# Nanobody variants against an FkbM methyltransferase domain protein

The target is a methyltransferase FkbM domain-containing protein from the Terrabacteria group, possibly a single domain of it.

Target sequence: MRGTYIGRDRMLIDLVYGGMLVVPADDYSLMPALTTWGAIEPPLTKFFASSVKPGHTIVDIGANVGYFTVLAAKLIGTEGRIIAFEANPTTCELLKDNLSLNWLTDHDITVRTEAAYSENTSVKFYASAKFVGDSSIQERPTHAHRLDDVTTIEVPAVKLDDALKDVPVIDLLKIDIEGGEYHAFTGMMQLIREDRIRRIVFEWNAIMLGADTERFAAVLRTIRDECGGTFHALNQEGQPSPISIDELEKIPFYPFAVIEL

Starting nanobody: QVQLQESGGGLVQAGGSLRLSCAASERISSFRGMGWYRQAPGKEREFVATIRSQGYINYADSVKGRFTISRDNAKNTVYLQMNSLKPEDTAVYYCAAVERRSRRTIWYWGQGTQVTVSS

Predicted starting complex, target first:
């Protein structure tokens, strides 16, 4: 057991990679795995451990409470850089608290509260009270509203091309925003065309992408055909193996896809 | 040490053409890619065009259809053919080369060449 209740509906987690994380005690999406194993998403955790190096620049889109942000910070050291995006303001405050808890306030870490999008604007954001990891710019099906406390809020949204224009190299960009990927990728195509990003880890979730599914696949093909991107799936040991975009489109959900650029 | 030397800048009237050259001190086929960036006075350096060793070519939207990047491996030179020049193309143009080593990306820059487009 790696979780301790510390009051005010908060759990303190002893992380498998060292350090600590505070999560809401009533969160159903992350808290059960964290209290049991001190880890989430083992394939991605292993991939970070093997791929993220000292001095790297990491961008974490949909950073949530900071599990991968803290992991990346420990791997890159003080000479690296992290830019984390979390659009839910409440979750973003936990993210900042977790950086302080791990003595990371002196690292080069920037936290932004904007959603990654296809244009600079404001968007509706559907924030889940019980499933913190399920918050998204995509509206959930009507039946799901009866079983979850979903709050609609307005959040600022930015193109990553503009937000990251002064970042010369991104060694790894993680994007997991529960169906907002089409818009986020569209808003960073200039960074990709400029050869500024070496690797992208993303989630393929056709259910949450909904009507954007075909358009997102078209963006992935543009990256392949015009920018030389190659596509990989992570196995349970976090090791990449080639996958085609056609194969990816045949499955409804794959959480750990990688683009090598 | 890698050195990049630009040439071919100058003064030209709007609608005119220039060809920029960038000579490299090492084989250009060994770089990940080469490209052109530009910086107007008081503005940030902006992307113009890249050509990668695998042949992928990308342009900024503002120059598509007017500018053409090419390379000559035998001469260790990358070119930027600039047609239909506009006053807003006035800038210092920098050649860049990108090298990837052991998961590290290294950028090399030339000293720049001035392009001035008169109205």
């Amino acid at each position: 057991m790696r979780g301790t209740y510390i009051g005010r509906d908060r759990m303190l987690i002893d992380l498998v990679y060292g350090g600590m994380l505070v999560v809401p005690a009533d969160d159903y999406s992350l808290m059960p795995a964290l209290t049991t194993w001190g880890a989430i998403e083992p394939p991605l955790t292993k991939f970070f451990a093997s791929s993220v190096k000292p001095g790297h620049t990491i961008v974490d889109i949909g950073a949530n409470v900071g599990y991968f942000t803290v992991l990346a910070a420990k791997l890159i050291g003080t000479e690296g850089r992290i830019i984390a995006f979390e659009a839910n303001p409440t979750t973003c405050e936990l993210l900042k608290d977790n950086l302080s808890l791990n003595w990371l306030t002196d690292h080069d870490i920037t936290v932004r509260t904007e959603a990654a999008y296809s244009e600079n604007t404001s968007v509706k954001f559907y924030a889940s009270a019980k499933f913190v990891g399920d918050s998204s710019i995509q509206e959930r099906p009507t039946h799901a509203h009866r079983l979850d406390d979903v709050t609609t809020i307005e959040v600022p949204a930015v193109k990553l091309d503009d937000a990251l224009k002064d970042v010369p190299v991104i060694d790894l960009l993680k994007i997991d925003i529960e169906g907002g990927e089409y818009h986020a990728f569209t808003g960073m195509m200039q960074l990709i065309r400029e050869d500024r990003i070496r690797r992208i880890v993303f989630e393929w979730n056709a259910i949450m992408l909904g009507a954007d599914t075909e358009r997102f696949a078209a963006v992935l093909r543009t990256i392949r055909d015009e920018c030389g991107g190659t596509f990989h799936a992570l196995n349970q040991e976090g090791q990449p193996s080639p996958i085609s975009i056609d194969e990816l489109e045949k499955i409804p959900f794959y959480p750990f896809a990688v683009i090598e650029l | 040490q890698v050195q990049l030397q630009e040439s071919g800048g100058g003064l030209v009237q709007a609608g005119g053409s220039l060809r920029l050259s960038c000579a490299a001190s090492e084989r250009i086929s060994s770089f990940r890619g080469m490209g052109w960036y530009r910086q107007a006075p008081g503005k940030e350096r902006e992307f113009v065009a890249t050509i990668r060793s695998q042949g992928y070519i990308n342009y900024a939207d503002s120059v598509k259809g007017r500018f053409t990047i090419s390379r000559d491996n035998a001469k260790n030179t990358v070119y930027l053919q600039m047609n239909s020049l506009k006053p807003e193309d006035t800038a210092v143009y920098y050649c860049a080369a990108v090298e990837r080593r052991s998961r590290r990306t290294i950028w090399y820059w030339g000293q720049g060449t001035q392009v001035t487009v008169s109205s």

The site spans target helix residues around R193 and E226, and loop residues including K53, H56, V169, D195, R198 and L261. In the starting nanobody, R32 (CDR1), R52 (CDR2) and R100 (CDR3) all form salt bridges with target D195. Numbering is sequential along each chain and follows no antibody scheme.

All structures and binding effects here are computed, not measured. Each mutant is built on and compared with the current lead, initially the starting nanobody.

## 1. R52N, Y56H, N58V

With R52N, Y56H and N58V in CDR2, predicted binding is far weaker. In the lead, R52 pairs with target D195 and hydrogen-bonds to the C227 backbone, Y56 lies against target E226 to G228, and N58 hydrogen-bonds to target R193. The mutant cannot be placed reliably. Losing the arginine's charge may matter, but the substitutions cannot be separated.

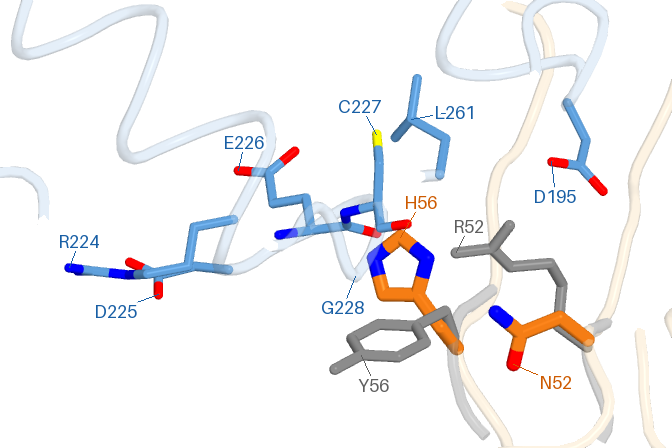
Y56H and R52N are overlaid on the lead's pose near target D195 and E226 to G228, with old side chains gray, new ones orange and target residues blue. Throughout, dashed lines are the polar contacts of just the one model drawn; a bond that most other predictions lack is treated as absent in the text.

## 2. R52Q, R100L, T105Q

Combining R52Q with the CDR3 substitutions R100L and T105Q sharply decreases predicted affinity. The arginines originally pair with target D195, while T105 rests on target V169. No dependable pose emerges, plausibly because neither glutamine nor leucine can form those salt bridges.

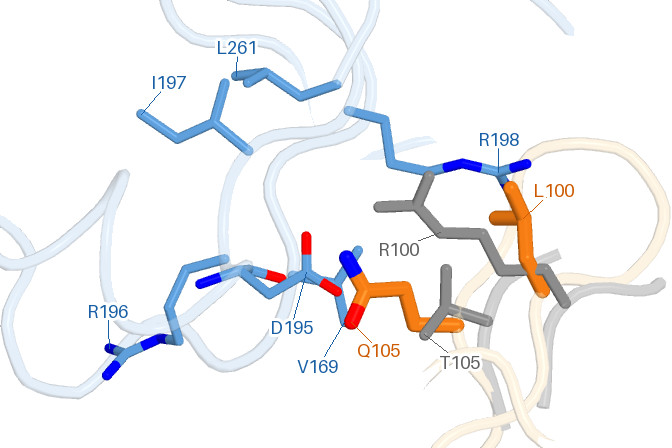
R100L and T105Q are laid onto the lead's pose beside target V169, D195 and R198.

## 3. R32D

R32D alone is predicted to be severely damaging. R32 pairs with target D195 and hydrogen-bonds to the L261 backbone, whereas the mutant's placement is uncertain. Aspartate is shorter and negative, so it probably turns attraction to D195 into repulsion.

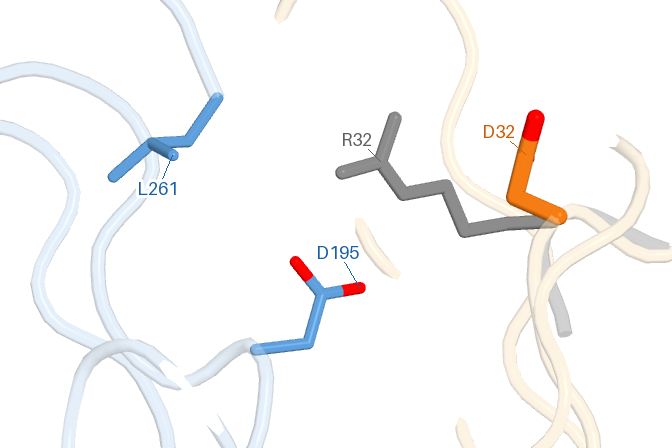
R32D is superimposed on the lead's pose near target D195 and L261.

## 4. T50I

T50I in CDR2 ranks higher and becomes the current lead. Threonine only grazes target R193, while isoleucine lightly reaches E194 and D195 too. Nearby, R52 gains a hydrogen bond to the target I192 backbone and trades its bond to C227 for packing. Y56 reaches target D225, and N58 loses its hydrogen bond to target R193. The larger side chain may fill space and help settle CDR2.

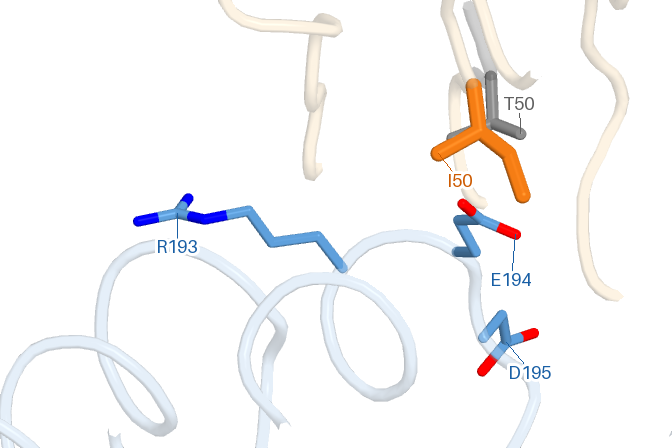
T50I is shown with target R193, E194 and D195.

## 5. G33F, R52K

Together, G33F in CDR1 and R52K are predicted to diminish binding greatly. G33 has no lasting target contact, but R52 pairs with target D195 and hydrogen-bonds to the I192 and R193 backbones. The mutant has no reliable pose. Lysine keeps the charge without arginine's spread of hydrogen-bond donors, and phenylalanine may crowd the loop; either could be responsible.

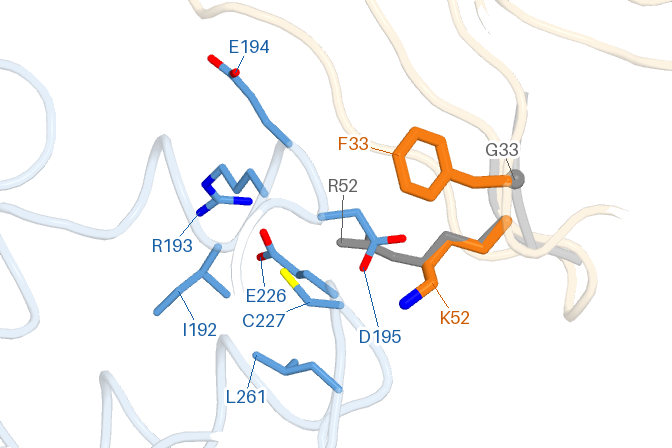
R52K and G33F are overlaid on the lead's pose near target I192, R193, D195 and C227.

## 6. N58S

Predicted binding is weaker with N58S. Serine still rests against target R193 but lacks asparagine's hydrogen bond to the E226 backbone, probably because it is too short. Binder F47 gains packing against R193, while binder K64 brings a potentially repulsive positive charge near it.

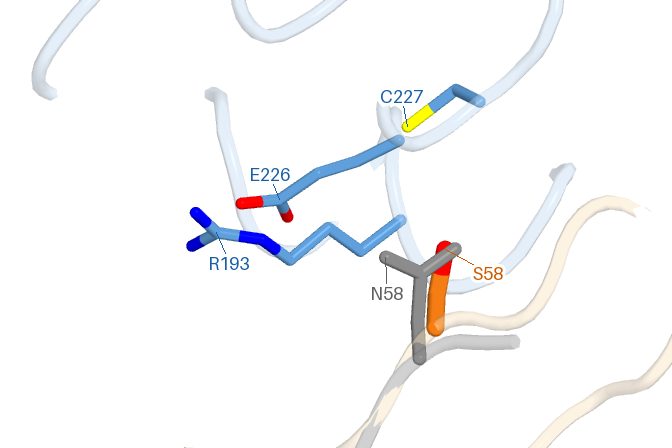
N58S appears beside target R193, E226 and C227.

## 7. S102E, R104Y

S102E and R104Y in CDR3 increase predicted affinity, and both are carried forward. The old residues only brush target R198. Now the E102 backbone hydrogen-bonds to R198, while Y104 lies against target H56 and hydrogen-bonds to the P54 backbone. A ring with a hydroxyl seems suited to this loop, and less positive charge near R198 may also help.

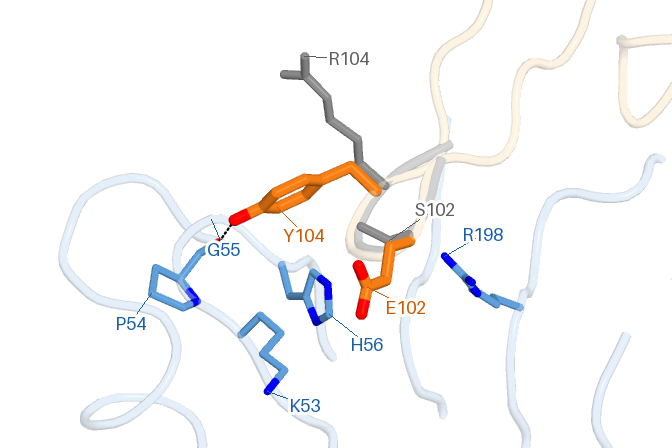
R104Y and S102E are shown with target P54, H56 and R198.

## 8. R32G, R101T

The mutant carrying R32G and R101T ranks far lower. Glycine gives up the salt bridge to target D195 and the hydrogen bond to the L261 backbone. In CDR3, T101 preserves the backbone bond that R101 makes to target R198, although Y104 loses its bond to target P54. The contacts point toward position 32, without excluding an effect of R101T.

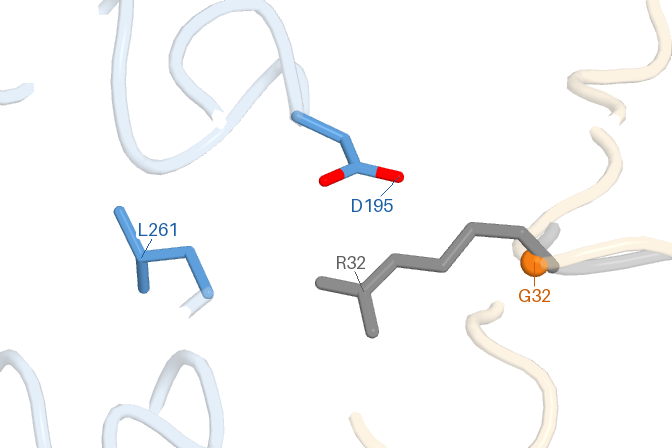
R32G appears next to target D195 and L261.

## 9. R103G

R103G is predicted to boost binding and joins the current lead. Position 103 stops packing against target K53 but keeps its backbone hydrogen bond to H56, and Y104 now contacts K53. R52 gains a bond to the target R193 backbone, while R101 and E102 lose their backbone bonds to target R198. Glycine may relieve repulsion with K53 or let CDR3 bend more comfortably.

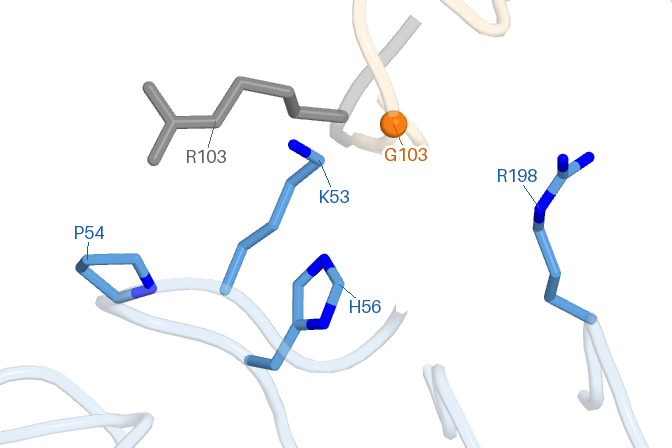
R103G is shown with target K53, H56 and R198.

## 10. R32H, I50Y, I106Y

The combination of R32H, I50Y and I106Y is predicted to be advantageous, and all three are kept. H32 replaces the salt bridge to target D195 with a hydrogen bond and retains the bond to the L261 backbone. Where I50 makes only glancing contact, Y50 packs against D195 and hydrogen-bonds to it, a plausible source of the gain. Position 106 in CDR3 has no steady target contact before or after.

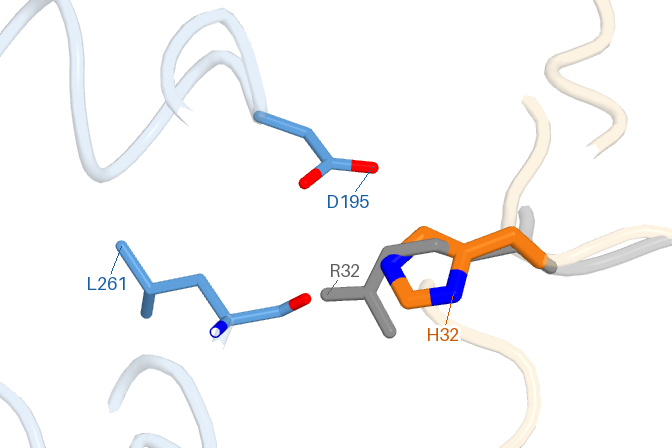
R32H appears beside target D195 and L261.

## 11. Y56Q

Y56Q is predicted to be tolerated, with no clear gain, so the lead keeps tyrosine. Glutamine loses contact with target D225 but still covers E226, C227 and G228. This patch apparently does not require an aromatic ring.

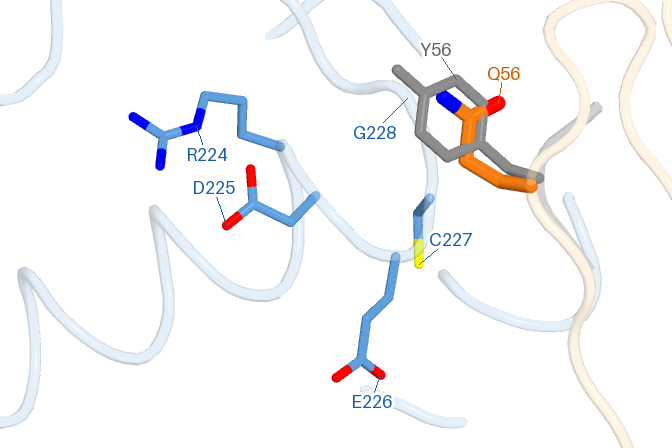
Y56Q is shown along target R224 to G228.

## 12. H32R

H32R leaves predicted affinity about the same, and histidine stays. Arginine restores packing and a salt bridge with target D195 in place of histidine's hydrogen bond, and both residues bond to the L261 backbone. The ability to donate hydrogen bonds may matter more here than a full positive charge.

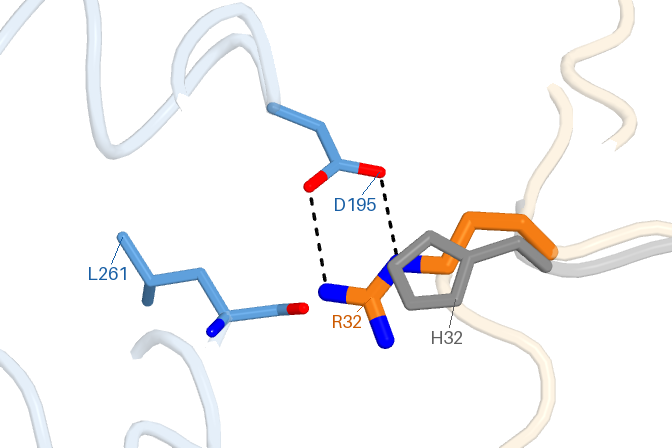
H32R is drawn with target D195 and L261.

## 13. Y56S, G103N, T105A

With Y56S, G103N and T105A, predicted affinity decreases. S56 hydrogen-bonds to the target G228 backbone but packs only against C227, and A105 loses most of threonine's contact with target V169. N103 keeps its backbone bonds and adds contact with target K53, while binder Q54 gains a bond to the C227 backbone. Lost packing may outweigh these additions, or the loop may miss glycine's flexibility.

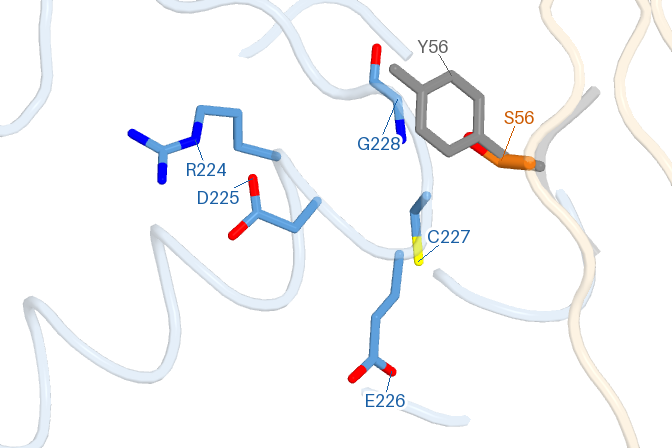
Y56S appears alongside target R224 to G228.

## 14. H32R, Y50T

Pairing H32R with Y50T makes predicted binding much weaker. R32 forms a salt bridge with target D195 but lacks the bond to L261. T50 merely skims target R193, losing tyrosine's packing and hydrogen bond with D195. Since H32R alone is neutral, the loss points to Y50T, probably because threonine cannot reach the aspartate.

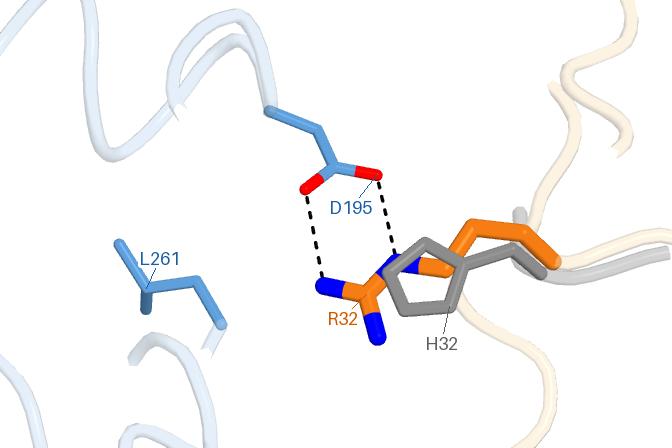
H32R is shown near target D195 and L261.

## 15. Y56L, R100D, E102W

Y56L, R100D and E102W together rank lower. D100 loses arginine's salt bridge to target D195, its bond to the L261 backbone and most of its contact with R198. L56 covers only target E226 and C227, and position 102 hardly meets target K53 either way. An acid might seem a better neighbor for R198, but the lost arginine contacts may count for more, as may the reduced packing at 56.

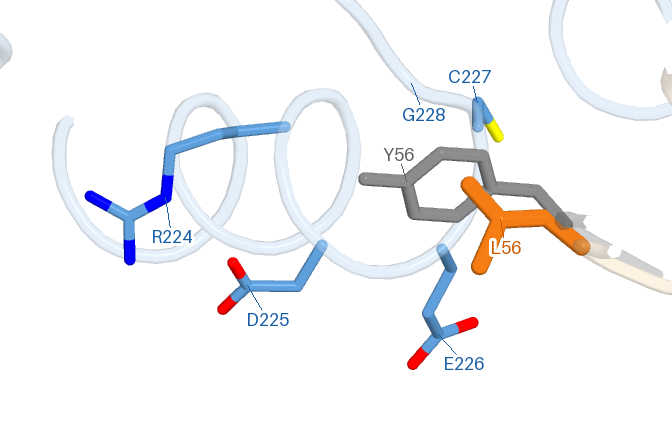
Y56L is drawn beside target R224 to G228.

## 16. E102R

Predicted binding is essentially unchanged by E102R, so the lead retains glutamate. Both side chains only graze target K53, which probably explains why reversing the charge matters so little.

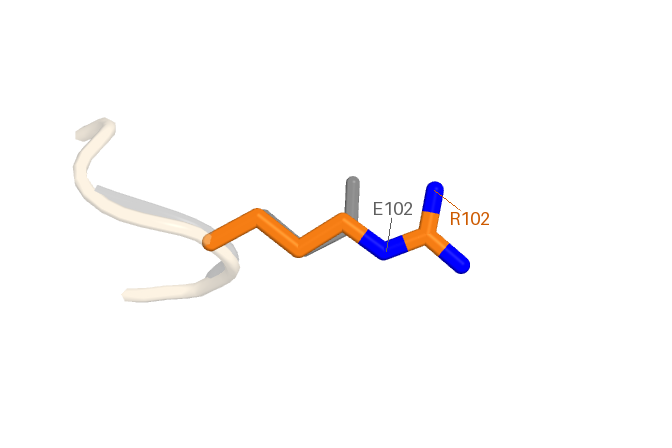
E102R is shown with no target residue close enough to draw.

## 17. R52N, Y104W, W107F

Introducing R52N, Y104W and W107F is predicted to be highly damaging. In the lead, R52 engages target I192, D195 and C227, Y104 engages target K53, P54 and H56, and W107 in CDR3 rests on target V169. The mutant yields no trustworthy pose. Removing the charge at 52, the hydroxyl at 104 or the larger ring at 107 could each contribute.

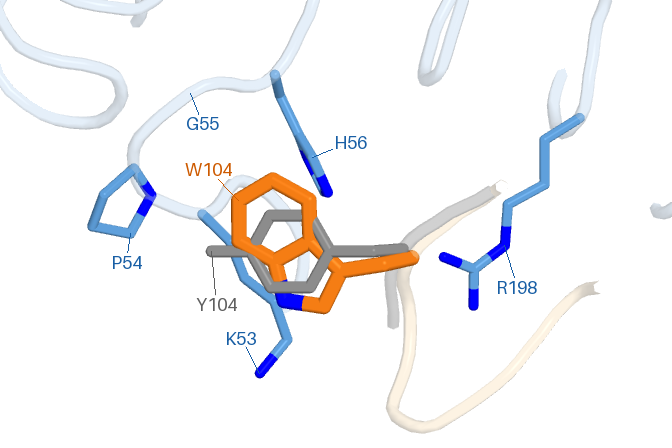
Y104W is laid onto the lead's pose near target K53, P54 and H56.

## The final design and what the predictions favor

Mutant 10 is the best overall and ranks far higher than the start. It carries R32H, T50Y, S102E, R103G, R104Y and I106Y.

Final sequence: QVQLQESGGGLVQAGGSLRLSCAASERISSFHGMGWYRQAPGKEREFVAYIRSQGYINYADSVKGRFTISRDNAKNTVYLQMNSLKPEDTAVYYCAAVERREGYTYWYWGQGTQVTVSS

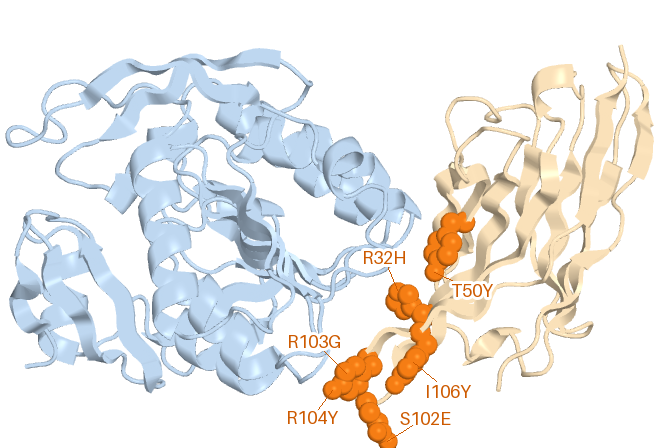
The final complex shows the target in pale blue and the binder in pale orange, with side chains that differ from the start as orange spheres.

The confidently predicted interface centers on target D195. The predictions favor surrounding it with hydrogen-bond donors and positive charge: histidine or arginine at binder position 32, tyrosine at 50, and arginines at 52 and 100. Support for the last two is less direct, since they change only alongside other residues, though every mutant lacking R52 loses a reliable pose.

Around this center, the favored binder has tyrosine or glutamine at 56 to cover target E226 to G228, and asparagine at 58 to reach the E226 backbone. In CDR3, G103 and Y104 fit the target's K53 to H56 loop, and T105 and W107 cover target V169. Framework residues E44 and F47 meet target K165 and E194 but are untested, while binder position 102 accepts either charge.

The predictions argue against placing acidic side chains near target D195, replacing binder R52 even with lysine, and putting small residues at binder positions 32, 50 or 58.